Target, sporulation initiation inhibitor protein Soj: MINRKTIAIANQKGGVGKTNITFNLSGALAERKKRILLIDLDQQGNLSSALLNNIYNLDTTIVDILLDDATPVTQVIQKTSFPNIDIIPSNIDLSRIDIHLAAEPDAQYFLVDKLKEIRDSYHYIFIDCPPSLGLATRIGLVAADEVIIPLECHEWAVKGTAYLRGAIAKIRKRANPKLKIMGYLINRFDGRRKLEEIYRDTILESFKGKVFKVHLKNSVKYAETATFKMPITSYLPSSEQAEEYRKLAREILGYG

Starting nanobody, numbered sequentially rather than by an antibody scheme: QVQLVESGGGLVQAGGSLRLSCAASGSIFSITIMGWYRQAPGKQRELVAAISNKRKAGYADSVKGRFTISRDNAKNTVYLQMNSLKPGDTAVYYCNLDQFEPEDPEEYWGQGTQVTVSS

A model of the two together, with the target as the first chain:
């Protein structure tokens, strides 16, 4: 058995960098020879677009295994151009689950059940959740062992996580008792701004050991990774930005 | 519950000064950020200054050097000293308390106090 963890990346607030984190973290772990499966649960398909060409014309997506129990998960897994990184992609068709699964009482289990078929194939499975607390996010959280919660250091940081923490607590009581928060990940940090320092320091004081030690800085280089479809460790391997993601990867691997 | 009561607003000529106060009462968590926001007509509310429970202060660029935030933790009161006021500082000023309780984070707002700077 080589699967170490299934990790959801979630926040109900959009624009906090979930997809960019998923993309770049996978590159840093793959650099260390970890076999990675990425699962795109966002109908916008931003993660899929970063890793595949022409997502408009995909033959199969995540929706095919969510709506059809007979479809093996291996039919929807696609290799990427990056060694050790595979993806289950998404596009606008994922919106269909809200209608087709509305009356299905077990819908939240459909992904975790499919992942049992491949549990020995990957060291890490990352689930890129949409910026909502709807069915897709519940499906992702029920399938996960742990959750990474990206934060920005501004006045909405703590309040913006309350609904997600409530959803996690509900899922832990019934559908997925093992689910836990791996940690809060400070993203887009600008250490030159005193207001951001104040929020960061206050978050660290309150949450203590629940915050990742690496704080991802604000940088246009991260936006360029999505444009050029290259993880930061491949795009600019000698950069400070690549080293930030190598530090994050080391924390997840248990090196501290 | 937490209640915030603002005072100190008013009409002042350009170049003048005002001092805003905001007293917080109720069950207040020890790890907080208190701050002042302002909202001019037709504009979105913006953060003016914030100060942590350890009295580390930060400011928006538009008020840096002119405004000073301070807090008295024993009285749960935050102050905004506004010097060298400009007509562009005209707004309703709101006090905010942001509680960083890990299990029950919450924020509270005052009802606002008008500051009007005549040219």

All structures and outcomes here were computationally predicted, not measured.

## Mutant 1

I31L+F100Y+P102G+E107D produced tighter predicted binding than the starting sequence. In the binder's CDR3, E107 had rested against target W156 and K159, whereas the shorter D107 formed a salt bridge with K159, as did binder D98. Replacing proline with flexible glycine at 102 moved that residue's backbone hydrogen bond from target R165 to S206, and binder E103 took up a backbone bond to R165.

Binder L31 and Y100 packed less widely than their predecessors, retaining target E205 and target V158 and T202, respectively. Elsewhere, binder D61 paired with target R193, and binder N53 lost its hydrogen bond to target E205. Better charge pairing may have outweighed the lost packing, though no mutation was tested alone. This mutant became the parent sequence.

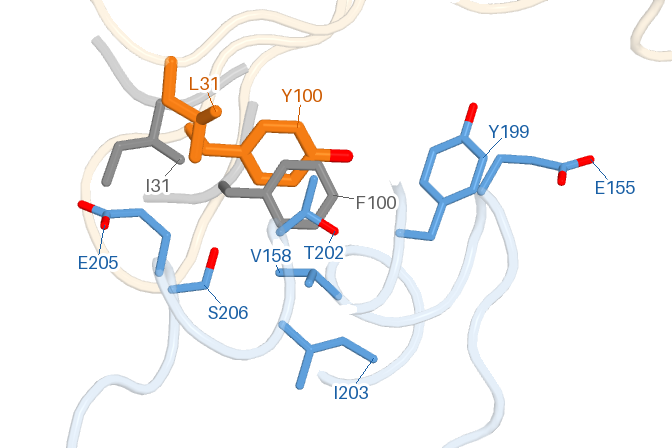
F100Y and I31L, with old side chains in gray, new ones in orange, and target residues including V158, T202 and E205 in blue. Throughout, dashed lines are the polar contacts of just the one model drawn; the text counts only contacts that most of the models share.

## Mutant 2

Introduced into the parent sequence, T32N+Y100F+E103D caused a large loss in predicted binding. Binder position 32 made no lasting contact either way, and F100 lay against target V158 and T202 as the tyrosine had. Binder D103 kept target R165 and F207 but lost the salt bridge to K210, suggesting that aspartate was too short to serve both basic residues. A new salt bridge from binder K54 to target E205 did not compensate.

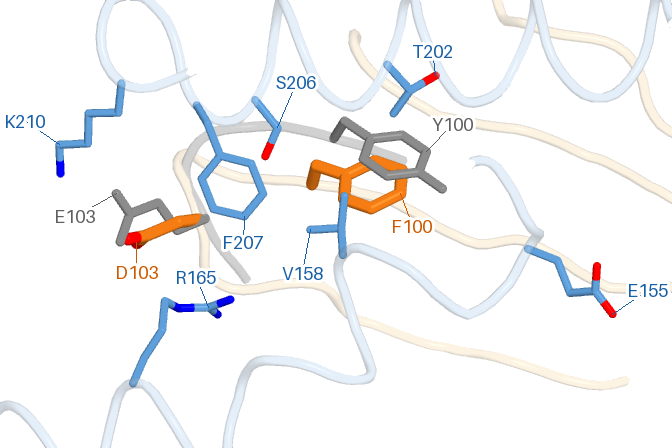
E103D and Y100F with target V158, R165, T202, F207 and K210.

## Mutant 3

A57P+G58L appeared highly detrimental to predicted binding. In the parent sequence, these CDR2 residues only grazed the target helix around K194 and I198. The mutant could not be placed reliably on the target, so its contacts were unknown. Proline may have strained the backbone, or leucine may have needed more room than the site offered.

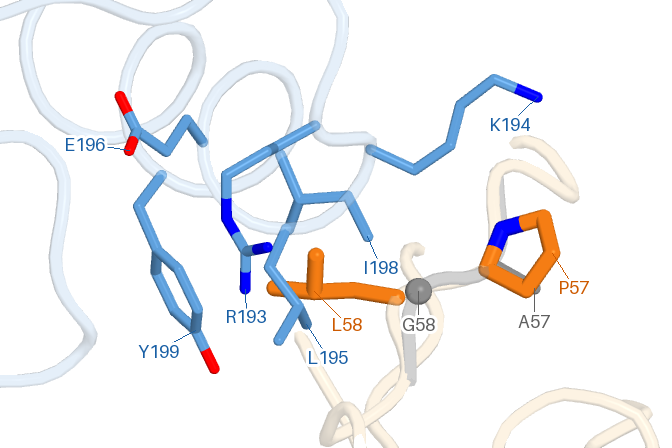
G58L and A57P overlaid on the parent's pose, with target K194, L195 and I198.

## Mutant 4

Compared with the parent sequence, G58Y+D98N+Y100H+D107I was predicted to bind far more weakly. No dependable binding arrangement emerged. The mutations removed the charges of binder D98 and D107, both partners of target K159, put a more polar ring where binder Y100 had met target V158 and T202, and added bulk at 58. Any of these could have contributed.

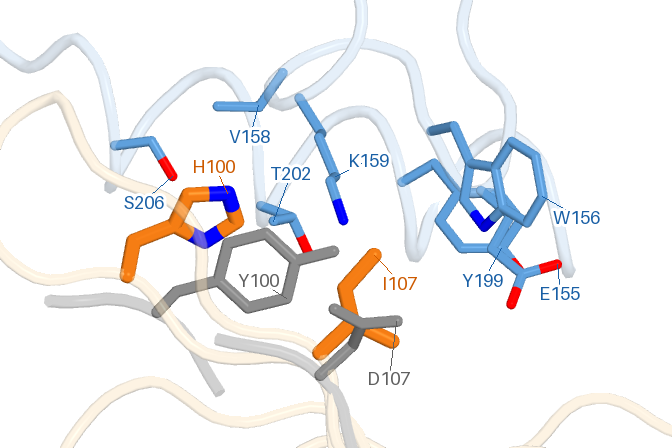
Y100H and D107I with target W156, V158, K159 and T202.

## Mutant 5

Y59F+E103D+D107G rendered the binder much less sticky toward the target in the prediction. Binder residue 59 brushed target L195 with or without its hydroxyl, while G107 had no side chain to pair with target K159. Binder D103 gained a hydrogen bond to target Y184 but again missed K210. The lost salt bridges were a plausible cause, even though binder K54 gained one with target E205.

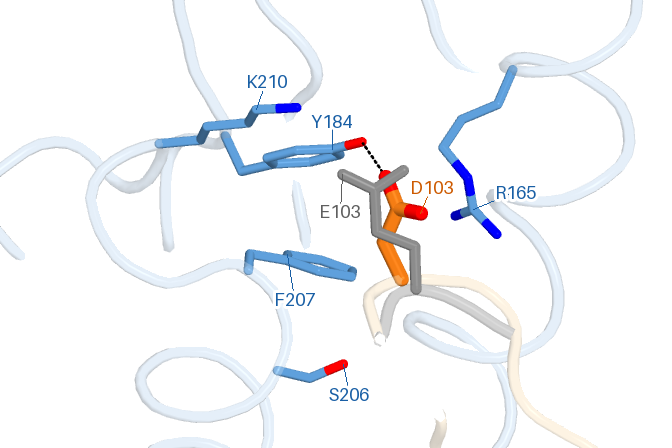
E103D with target R165, Y184, F207 and K210.

## Mutant 6

G58D+Y100I+G102F+E103I gave far weaker predicted binding, and the complex could not be modelled with confidence. Isoleucine at binder 103 could not replace glutamate's salt bridges to target R165 and K210. Phenylalanine at binder 102 may also have disfavored the backbone shape that let glycine bond to target S206, but these effects could not be separated from those at 58 and 100.

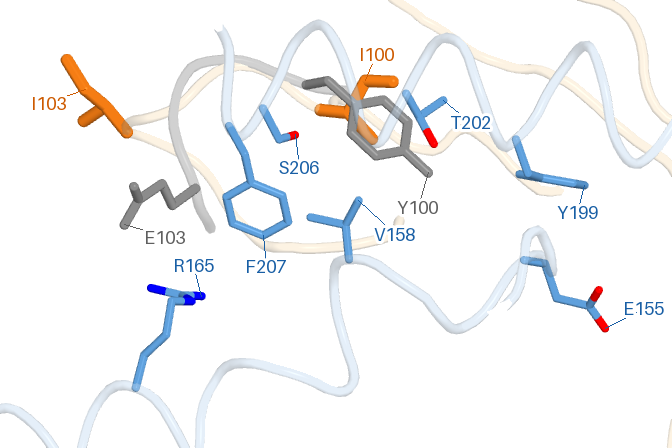
E103I and Y100I overlaid on the parent's pose, with target V158, R165, T202 and F207.

## Mutant 7

Adding A57I+Y100R+E103Y to the parent sequence led to a steep loss in computed binding. The binder's placement was uncertain, leaving only the old contacts as a guide. Arginine brought a charge to where an aromatic ring had covered target V158 and T202, and tyrosine removed the charge that had complemented target R165 and K210. Both seemed poor chemical matches.

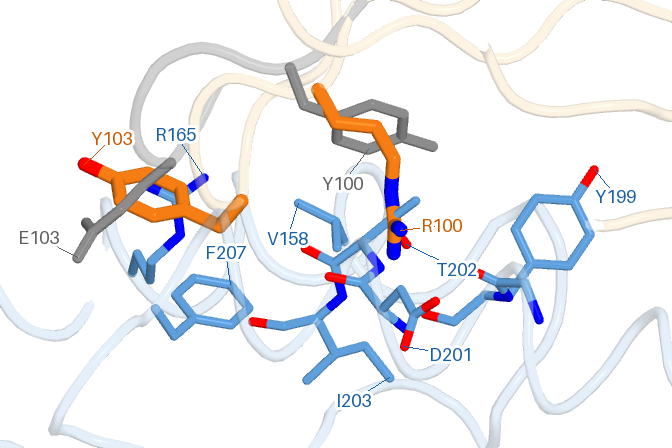
E103Y and Y100R overlaid on the parent's pose, with target V158, R165, T202 and F207.

## Mutant 8

I33L+G58Q looked strongly harmful to modelled binding and yielded no trustworthy complex. Binder I33, in CDR1, had nestled against I198, Y199 and T202 on a target helix. Leucine is similarly hydrophobic but branches differently and may have fitted that surface poorly. However, the loss of binder G58, shared with several earlier mutants, could equally have been responsible.

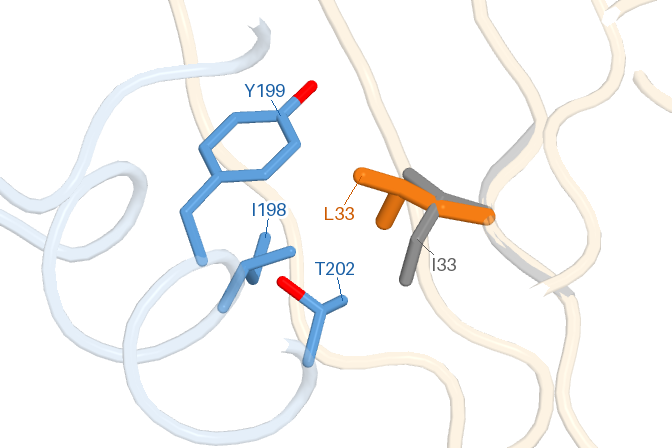
I33L overlaid on the parent's pose, with target I198, Y199 and T202.

## Mutant 9

Set against the parent sequence, L31I+K56Q+G58R+Y59F was expected to bind much more weakly. Its position on the target was unresolved. Binder K56 had lain along target I198 and formed a salt bridge with D201, which neutral glutamine could not reproduce. Arginine at binder 58 would also have brought bulk and positive charge near target K194, a possible further penalty.

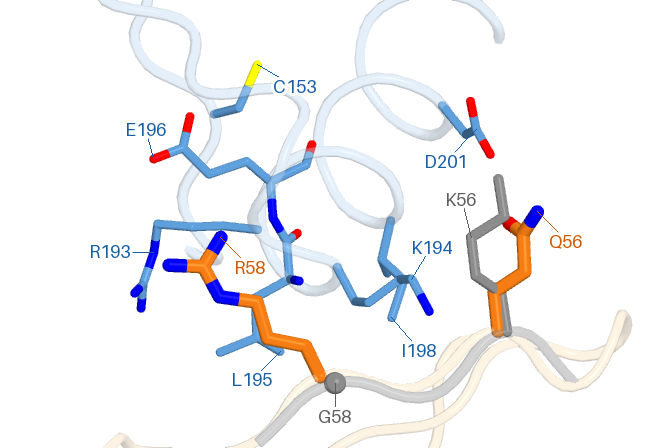
G58R and K56Q overlaid on the parent's pose, with target K194, L195, I198 and D201.

## Mutant 10

Y59E+Y100S+D107F left the binder less sticky in the model. Binder E59 stayed at the fringe of target L195, while the small S100 only skimmed target V158 and S206. Binder F107 traded the salt bridge with target K159 for packing against W156 and K159. The links from binder D98 to target K159 and binder G102 to target S206 also disappeared, and binder K56 came near the like-charged target R200. The new aromatic packing, which included binder W109 on target W156, apparently could not offset these changes.

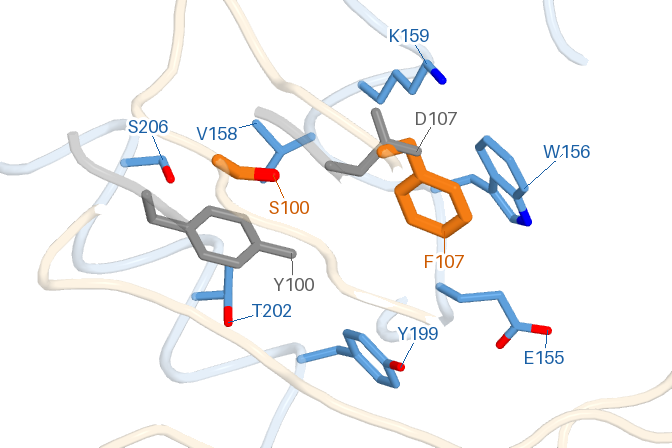
Y100S and D107F with target W156, V158, K159, T202 and S206.

## Mutant 11

What G102D+E103G+P105L produced was much weaker predicted binding. Binder D102 lost the backbone hydrogen bond to target S206, and binder L105 kept target K159 but left V158. Binder G103 preserved the backbone bond to target R165 while giving up the salt bridges and the packing on target F207. This suggested that the glutamate side chain mattered, although its neighbors had changed too.

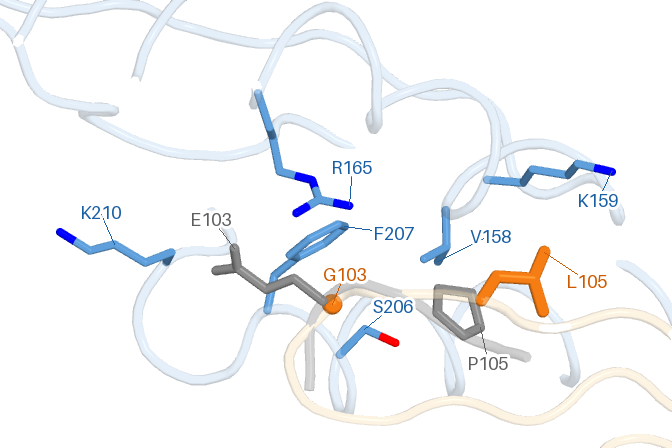
E103G and P105L with target V158, K159, R165, F207 and K210.

## Mutant 12

Introduced into the parent sequence, still mutant 1, F29S+E106T brought a gain in predicted binding. Neither binder position, in CDR1 and CDR3 respectively, touched the target consistently in the parent or the mutant. Binder L31 gained packing on target T202, but the contacts did not clearly explain the improvement. Both mutations were carried forward into the new parent sequence.

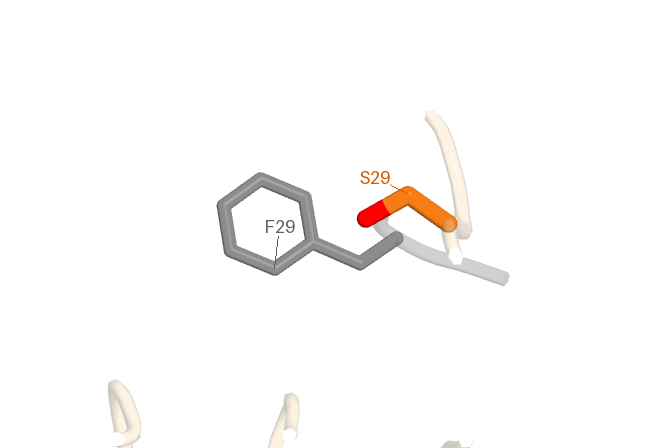
F29S, with no target residue near enough to be drawn.

## Mutant 13

G58N+Y59H+D98E appeared detrimental to predicted binding. Binder N58 settled against target L195, showing that a side chain could be accommodated there, while H59 lost contact. Binder E98 gave up target K159 for a hydrogen bond and packing with Y199, and its carboxylate lay near target E155, where repulsion was likely. In the binder's framework, L47 lost packing on target E155 and Y199, and D61 lost its salt bridge with target R193. The parent sequence was retained.

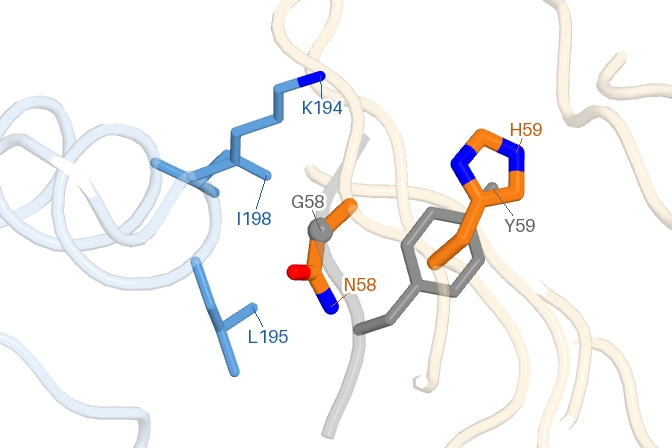
G58N and Y59H with target K194, L195 and I198.

## Mutant 14

Relative to the parent sequence, R55G+D98Q+P105V was predicted to bind more tightly. Binder Q98 exchanged the salt bridge with target K159 for a hydrogen bond to the backbone of target E155. Glutamine has glutamate's reach without its charge, which may have suited this acidic neighbor. Binder V105 preserved proline's packing on target V158 and K159.

Binder position 55 had no stable contact before or after, but adjacent K54 gained a salt bridge with target E205. Binder L31 and Y100 both picked up target S206, while binder E103 lost its salt bridge to target R165. The gain could not be assigned to any one mutation, and all three were kept.

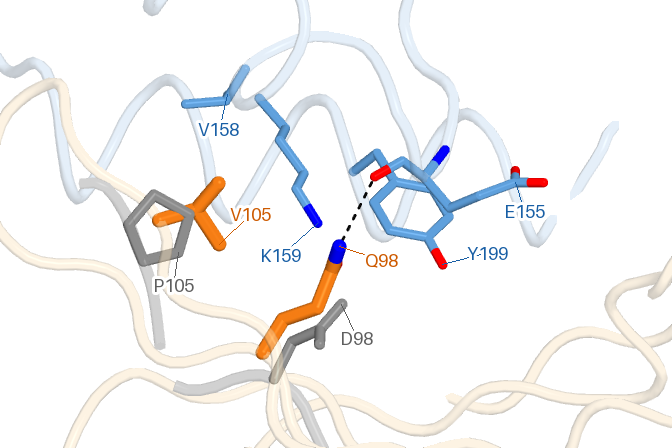
P105V and D98Q with target E155, V158, K159 and Y199.

## Final design

Mutant 14 was the best overall, with far stronger predicted binding than the start. It carried F29S+I31L+R55G+D98Q+F100Y+P102G+P105V+E106T+E107D.

Final sequence: QVQLVESGGGLVQAGGSLRLSCAASGSISSLTIMGWYRQAPGKQRELVAAISNKGKAGYADSVKGRFTISRDNAKNTVYLQMNSLKPGDTAVYYCNLQQYEGEDVTDYWGQGTQVTVSS

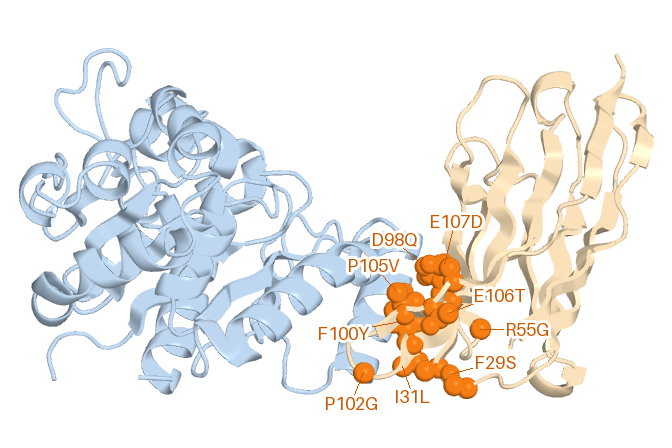
The whole final complex, with the target in pale blue, the binder in pale orange and side chains that differ from the start as orange spheres.

## What the predictions favored

The predictions favored hydrophobic packing bordered by complementary charges. Binder L31, I33 and aromatic Y100 covered the target helix from I198 to S206, Y100 and compact V105 met target V158, and framework Y37 and L47 lay against target E155, with L47 also on target L195. Binder lysines at 54 and 56 paired with target E205 and D201, while acidic binder E103, D104 and D107 paired with target K210, R165 and K159, respectively. Flexible G102 and neutral Q98 on the binder supplied hydrogen bonds to target S206 and E155.

The predictions disfavored shortening or neutralizing binder E103, removing the acid at 107, replacing Y100, or putting glutamate at 98 near target E155. Every mutant that replaced binder G58 also fared worse, despite that residue's slight contact. Because mutations always came in groups, these preferences remained inferences rather than isolated effects.